The target is a peptidase A2 domain-containing protein from Chloroflexota.

Target sequence: MSISFSYDSNYQPGAPVVEVTIRRRSEMLLTALIDTGADACILPIDILMEIGAVYLETRQLYGITGHTLSVNLYLLEVQIGPHRMPGIRAVAAKPGAEAILGRDVLNQLILTLDGIAGTTEVS

Starting antibody Fv, numbered sequentially along each chain: VH: EVQLVESGGGLVQPGGSLRLSCAASGYTFTSFDINWVRQAPGKGLEWVGWINPNLEYATYAADFKRRFTFSLDTSKSTAYLQMNSLRAEDTAVYYCAKEGASDSDSEINKDVWGQGTLVTVSS VL: DIQMTQSPSSLSASVGDRVTITCSASQDIVNALNWYQQKPGKAPKVLIYFSKRLESGVPSRFSGSGSGTDFTLTISSLQPEDFATYYCQQLGGQSRTFGQGTKVEIK

This is the structural model for those sequences.
């Protein structure tokens, strides 16, 4: 059975979003942007702390310019409708940043992004 | 060489205020969390809190949340601990510590502590 | 907050002894636990990070084990320079609490 969500028209142009439950020690319902270009989910650090997501590690990403970028990874479960995905390693972002679903979640789902109808179907 | 140097400790009367500095060098300041830890004479380590310079997010242990505030000057690679309404039990050596990353073998990824700065709260 | 229970509070040992120190967390922290050594008048020094990973430059007689809630630091053959106080610290919760410490003294 599929679940449908409307695009968020506050973006210009409208953006595909879904409602997700994130959980570890507690849970929270939030709206997240679908981003197939993101390797991993990205969630605000204050939200990760509120649900008690478990800090796993800090990784250094080394770019071609020799510049390093730290990412802080947190363990949580993501749920979209009946689809529960434990073991998600989300990257922390600044408070107020957009919540983003990356391919670690998206590759576990069948998604239809219908830009004409302005809807996303998840099955 | 990664270094952290605390300064600003000294003698202060109960009810007073003091600002500690933690000057960091030898790594990209915004890439790692800074923890503040204190140790009263003859006692164990007590975590005060942490600040992530990149995420612009801070968390405090409950006992300090109302009286202590972290801040940063990223242009000087310096973290600050503002302590207000000081009490005799706040007498301790205060450390700042750079949290390491999971990638081993790089000096930048090591956990590094400053030498500490003594704060004495006494009439 | 996640509470850390470190045991024992102190122990006496001889050079060459095997020493075991434990920490228990009140909640699952996966592997987010560091072990530190502190000598009098000095800042703490990390020995083990993320439960099992030996920091570079730390002698191989130090090892860490455990995951979830129960963690162990082992010194396989105690050396004179190992007489110090040892602390665990959890990094898996909202706070990053330390155990109360274990003082390792000469018998």
């Amino acid at each position: 059975m599929s679940i449908s969500f409307s695009y968020d028209s506050n973006y210009q142009p409208g953006a595909p979003v879904v409602e997700v439950t994130i959980r570890r020690r507690s849970e929270m319902l939030l709206t997240a942007l679908i981003d197939t270009g993101a390797d991993a989910c990205i969630l605000p650090i204050d939200i990760l702390m509120e649900i008690g997501a478990v800090y796993l590690e800090t990784r250094q990403l080394y770019g071609i310019t020799g510049h390093t970028l730290s990412v802080n990874l947190y363990l949580l479960e993501v749920q979209i409708g009946p689809h529960r995905m434990p073991g998600i390693r989300a990257v922390a972002a600044k408070p107020g940043a957009e919540a983003i679903l990356g391919r670690d979640v998206l590759n576990q789902l069948i998604l239809t992004l219908d830009g004409i109808a302005g809807t996303t179907e998840v099955s | 060489e990664v270094q952290l140097v605390e300064s600003g400790g000294g003698l202060v009367q109960p009810g007073g205020s003091l600002r500690l500095s933690c000057a960091a060098s030898g790594y990209t300041f915004t890439s790692f969390d800074i923890n503040w830890v204190r140790q009263a004479p003859g006692k164990g380590l007590e975590w005060v809190g942490w600040i992530n310079p990149n995420l612009e997010y801070a968390t405090y242990a409950a006992d300090f949340k109302r009286r202590f505030t972290f801040s940063l000057d990223t242009s000087k690679s310096t973290a600050y601990l503002q302590m207000n309404s000081l009490r005799a039990e706040d007498t301790a050596v205060y450390y700042c510590a750079k949290e390491g990353a999971s990638d081993s073998d790089s000096e930048i990824n090591k956990d590094v502590w400053g030498q500490g700065t003594l704060v004495t709260v006494s009439s | 907050d996640i509470q850390m229970t470190q045991s024992p509070s102190s122990l006496s040992a001889s050079v060459g002894d095997r020493v075991t120190i434990t920490c228990s967390a009140s909640q699952d922290i996966v592997n987010a636990l560091n072990w530190y050594q502190q000598k009098p008048g000095k800042a703490p020094k990390v020995l083990i990070y993320f439960s099992k990973r030996l920091e570079s430059g730390v002698p191989s007689r130090f090892s860490g084990s455990g995951s979830g809630t129960d963690f162990t630091l082992t010194i396989s053959s105690l050396q004179p320079e190992d007489f110090a106080t040892y602390y665990c610290q959890q990094l898996g919760g909202q706070s990053r609490t330390f155990g109360q410490g274990t003082k390792v003294e000469i018998k």

Every structure and effect described here comes from computational prediction rather than measurement.

## Mutant 1

Is the combination of heavy-chain T28Q and E56V with light-chain Q94F affinity-enhancing, affinity-reducing or neutral?

Prediction: Strongly affinity-reducing. Valine cannot keep heavy-chain E56's salt bridge to target K94. Light-chain F94 trades a hydrogen bond to the target's M49 backbone for packing against I45, L48, M49 and Y74, while heavy-chain position 28 stays peripheral. The antibody also shifts on the target, and no single swap can be blamed.

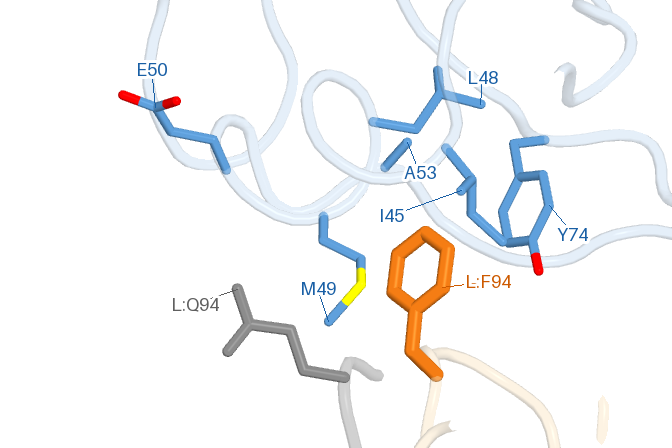
Light-chain Q94F, with the old side chain gray, the new one orange, and target residues including I45, M49 and Y74 blue. Only one of the repeated predictions is pictured each time, with dashes for its possible hydrogen bonds; the text goes by what most predictions agree on, which may be fewer bonds.

## Mutant 2

Is binding worse or better with heavy-chain E56I and S102M?

Prediction: Much worse. The mutant cannot be placed reliably on the target. In the parent sequence, E56 pairs with target K94, and S102 hydrogen-bonds to target E57 and T58. Hydrophobic replacements probably sacrifice several of these polar links.

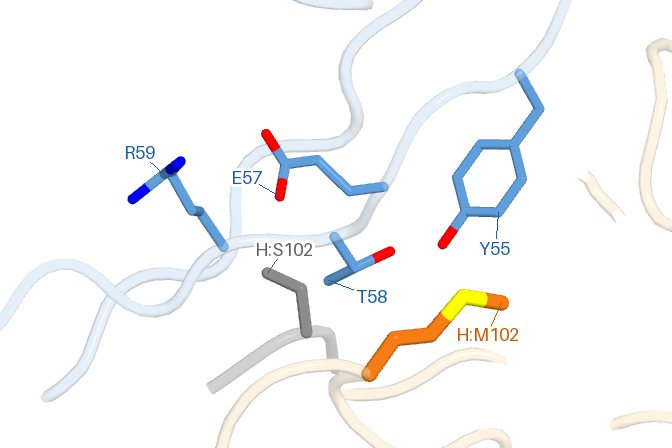
Heavy-chain S102M overlaid on the parent pose, near target E57 and T58.

## Mutant 3

Would heavy-chain S31D, D33E and A101L tighten or loosen the grip on the target?

Prediction: Tighten it. In CDR-H3, leucine reaches both T58 and Q60 on a target strand, where alanine reached only T58. D31 keeps the backbone hydrogen bond to target S70, and position 33 still has no lasting contact. Heavy-chain W50 picks up target I45, while heavy-chain F32 lets go of Q60. Leucine's extra packing may help, though its effect is not isolated. All three swaps join the parent sequence.

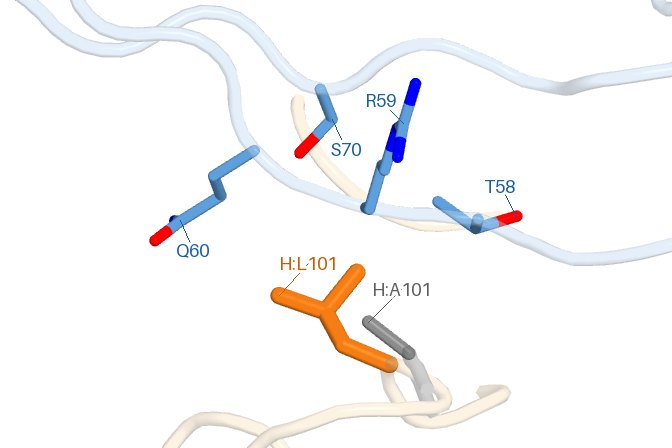
Heavy-chain A101L beside target T58, R59 and Q60.

## Mutant 4

Does heavy-chain Y57H enhance affinity, reduce it or leave it alone?

Prediction: Reduces it sharply. This CDR-H2 tyrosine lies against I45, D46 and M49 on a target helix. No dependable arrangement emerges with histidine, whose smaller, more polar ring probably covers that largely hydrophobic patch poorly.

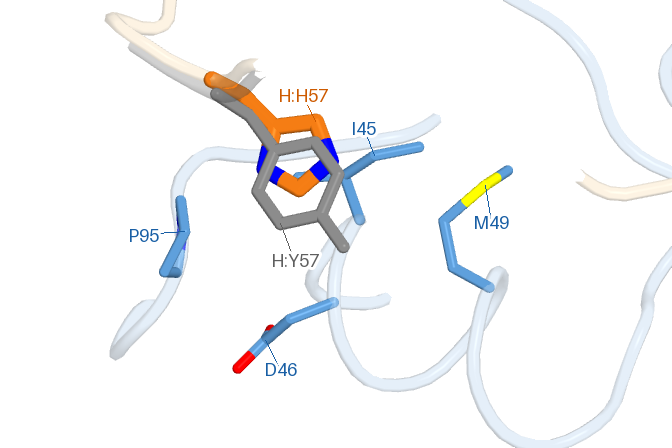
Heavy-chain Y57H overlaid on the parent pose, near target I45, D46 and M49.

## Mutant 5

Does light-chain R96S make binding worse or better?

Prediction: Far worse. The modelled complex becomes uncertain, although this CDR-L3 arginine only grazes target Y55 and Y74. Such slight contacts do not explain the loss.

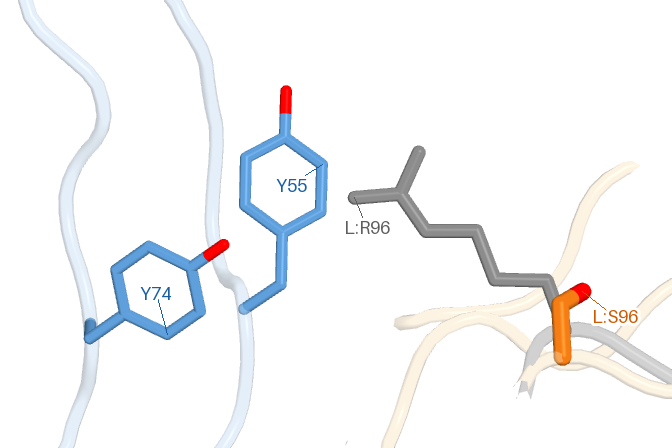
Light-chain R96S overlaid on the parent pose, near target Y55 and Y74.

## Mutant 6

Would heavy-chain L55Y tighten or loosen the antibody's hold?

Prediction: Loosen it greatly. The CDR-H2 leucine nestles against target I45, A92 and A93. The mutant has no trustworthy placement, suggesting that this nonpolar spot suits leucine's shape better than a long, hydroxyl-tipped ring.

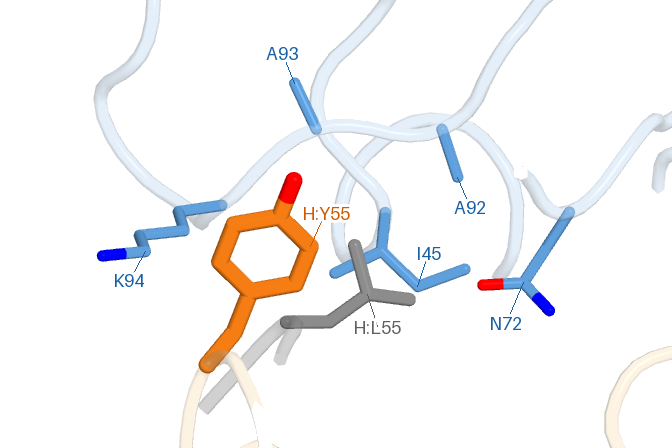
Heavy-chain L55Y overlaid on the parent pose, near target I45, A92 and A93.

## Mutant 7

Is light-chain A32S affinity-enhancing, affinity-reducing or neutral?

Prediction: Affinity-enhancing. Alanine in CDR-L1 merely brushes target Y55, whereas serine hydrogen-bonds to that residue's backbone. The hydroxyl appears to supply a partner for the target strand while adding little bulk. The parent sequence takes on this swap.

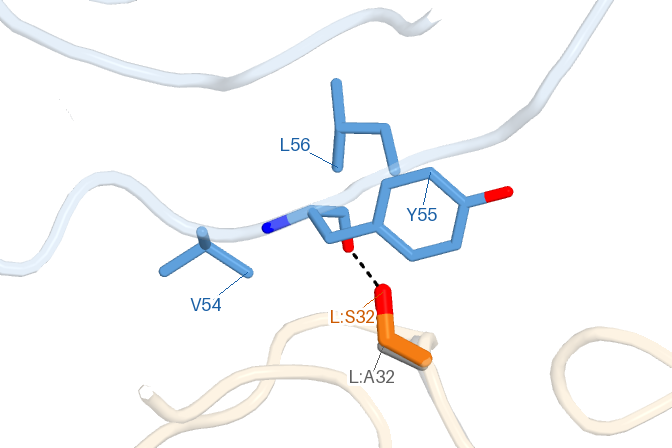
Light-chain A32S beside target V54, Y55 and L56.

## Mutant 8

Is binding worse or better with light-chain G92P?

Prediction: Much worse. The CDR-L3 glycine's backbone hydrogen bond to target R25 disappears, and proline only skims R25 and Y55. Light-chain D28 also loses its bond to R25, and heavy-chain E99 loses hold of target T58. The loop may need a backbone shape that glycine adopts more easily.

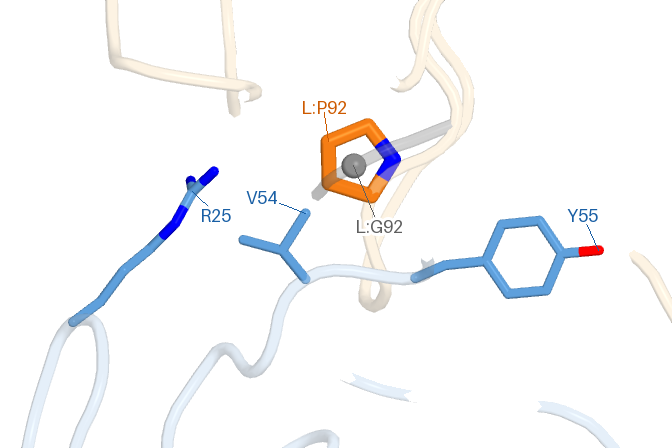
Light-chain G92P beside target R25, V54 and Y55.

## Mutant 9

Would heavy-chain N54Y and L55G, plus light-chain L91F, tighten or loosen the grip?

Prediction: Loosen it greatly. With no reliable complex, the clues are the old contacts. Glycine removes the side chain that covered target I45, A92 and A93, a plausible cost. The new rings could also contribute, replacing a leucine against target Y55 and an asparagine at the fringe of target S70 and K94.

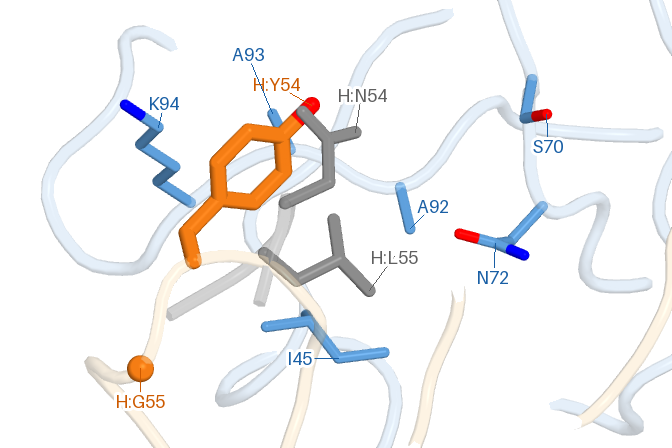
Heavy-chain L55G and N54Y overlaid on the parent pose, near target I45, S70, A92 and K94.

## Mutant 10

Do heavy-chain E99Q and light-chain V30Y and R53L together enhance affinity, reduce it or leave it alone?

Prediction: Leave it about the same. Q99 gives up glutamate's hydrogen bond and packing with target T58. Y30 rests on target L56 and L75 instead of V54 and L56, and L53 drops a faint contact with target E57. Elsewhere, heavy-chain L101 moves from target T58 and Q60 to Y55, while heavy-chain F32 takes up T58. Gains and losses may cancel, and the parent sequence stays as it is.

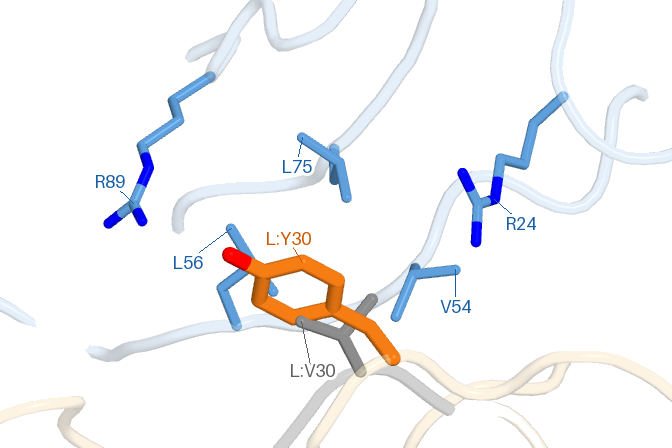
Light-chain V30Y beside target V54, L56 and L75.

## Mutant 11

Does light-chain D28S make binding worse or better?

Prediction: Far worse. In the parent sequence, this CDR-L1 aspartate forms a salt bridge with target R24 and a backbone hydrogen bond with R25. The mutant's position on the target is unresolved, but losing a negative charge near two arginines is a plausible cause.

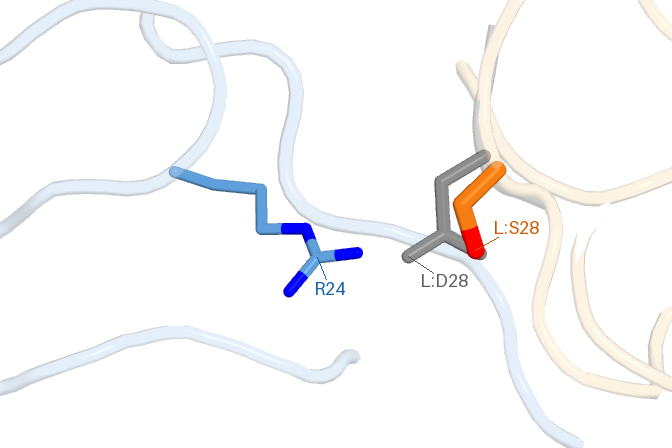
Light-chain D28S overlaid on the parent pose, near target R24.

## Mutant 12

Would heavy-chain L55P and N109Q tighten or loosen the hold?

Prediction: Loosen it severely. No convincing complex forms in the model. Proline constrains the backbone and probably cannot reproduce leucine's fit against target I45, A92 and A93. N109 has only a glancing contact with target Q60, but its swap could share the blame.

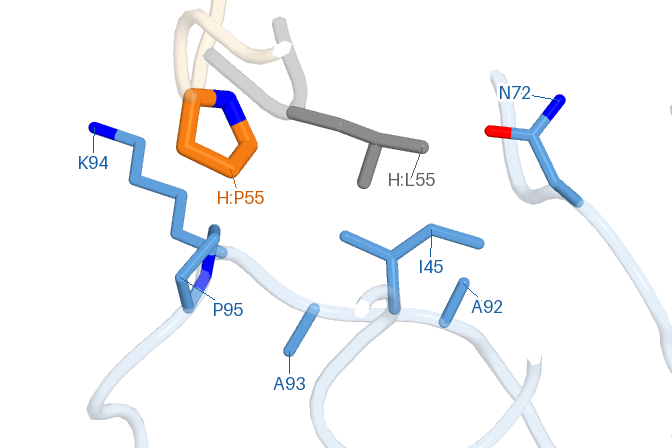
Heavy-chain L55P overlaid on the parent pose, near target I45, A92 and A93.

## Mutant 13

Is the heavy-chain pair G100I and K110Q affinity-enhancing, affinity-reducing or neutral?

Prediction: Affinity-enhancing. Neither CDR-H3 position contacts the target consistently, before or after. Yet heavy-chain D31 and E99 gain hydrogen bonds to target T68 and N72 respectively, and heavy-chain S102 settles against target E57. Light-chain D28, V30 and F50 each shed a contact. The benefit seems indirect, perhaps through reshaping of the loop. Both swaps enter the parent sequence.

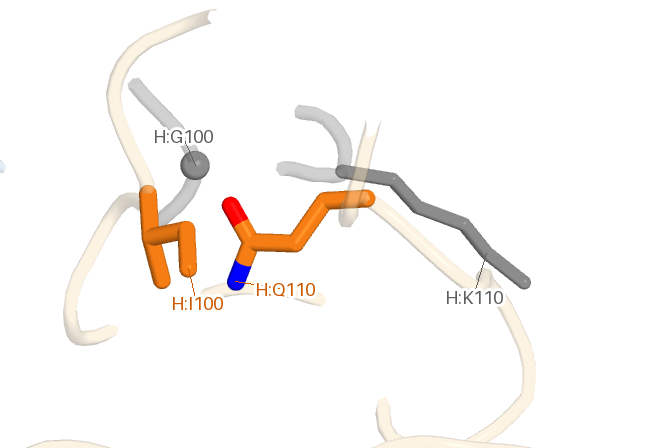
Heavy-chain G100I and K110Q, with no target residue near enough to draw.

## Mutant 14

Is binding worse or better with heavy-chain E99N and light-chain G92Y?

Prediction: Much worse. The shorter, uncharged asparagine loses glutamate's hydrogen bonds to target T58 and N72. Tyrosine leans on target V54 but forfeits the backbone-to-backbone bond that G92 now makes with target Y55. The antibody shifts, and heavy-chain S102 loses its backbone pairing with T58. Either swap could be responsible.

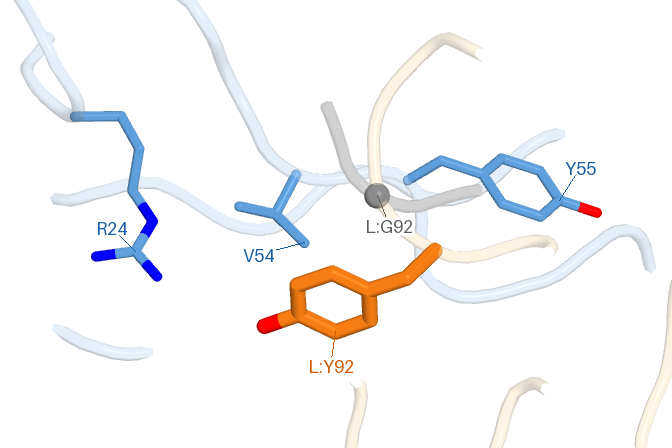
Light-chain G92Y beside target R24, V54 and Y55.

## Mutant 15

Would heavy-chain D103G with light-chain D28N and Q94I tighten or loosen the grip?

Prediction: Loosen it greatly. G103 gains a backbone bond to target T58 but gives up the salt bridge to R59. I94 sits against target M49 without glutamine's hydrogen bonds to R25 and the M49 backbone. D28 by now only grazes target R24 and V54, as does N28. The lost polar links probably outweigh the gains.

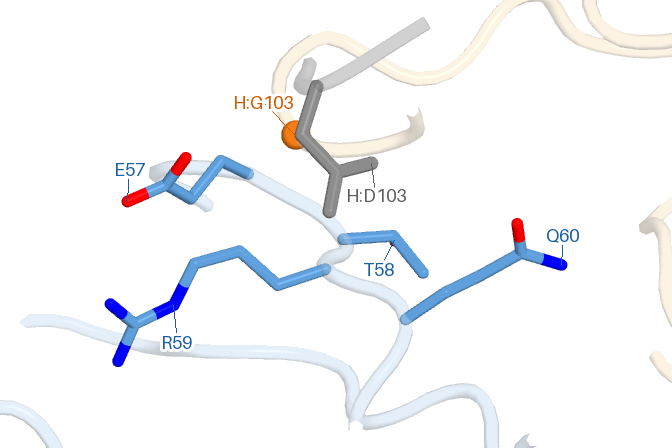
Heavy-chain D103G beside target T58, R59 and Q60.

## What this target wants

The best design is mutant 13, predicted to bind far better than the start. It carries heavy-chain S31D, D33E, G100I, A101L and K110Q, plus light-chain A32S.

Final sequence: VH: EVQLVESGGGLVQPGGSLRLSCAASGYTFTDFEINWVRQAPGKGLEWVGWINPNLEYATYAADFKRRFTFSLDTSKSTAYLQMNSLRAEDTAVYYCAKEILSDSDSEINQDVWGQGTLVTVSS VL: DIQMTQSPSSLSASVGDRVTITCSASQDIVNSLNWYQQKPGKAPKVLIYFSKRLESGVPSRFSGSGSGTDFTLTISSLQPEDFATYYCQQLGGQSRTFGQGTKVEIK

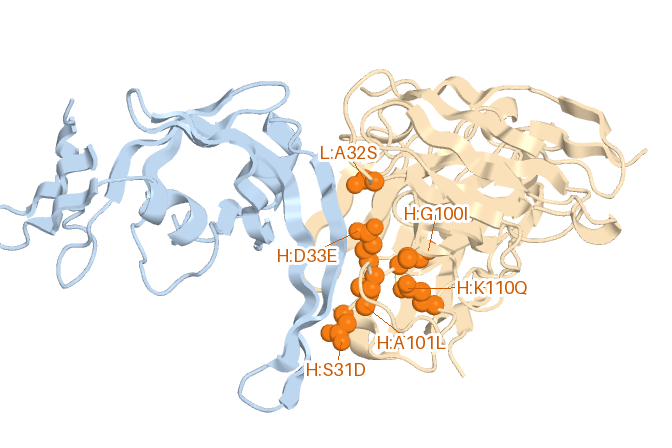
The final complex, with the target pale blue, the antibody pale orange, and side chains that differ from the start as orange spheres.

The predictions favor hydrophobic cover around target I45, M49, A92 and A93, supplied by aromatic heavy-chain W50 and Y57 and aliphatic L55. Light-chain F50 and L91 do similar work at target Y55, and heavy-chain L101 spans target T58 and Q60.

Along the target's Y55 to T58 stretch, they favor small residues that hydrogen-bond to the backbone: light-chain S32 and G92, and heavy-chain S102. Polar partners complete the interface. Heavy-chain E56 and D103 offer acids to target K94 and R59, heavy-chain D31 bonds to target T68, and heavy-chain E99 to target T58 and N72. Light-chain Q27 and Q94 engage target R25.

The single swaps argue against heavy-chain L55Y and Y57H, and light-chain D28S, G92P and R96S. Less directly, the combinations argue against trading polar contacts for hydrophobic bulk. Residues with little target contact also deserve care, since changing them can move predicted binding either way.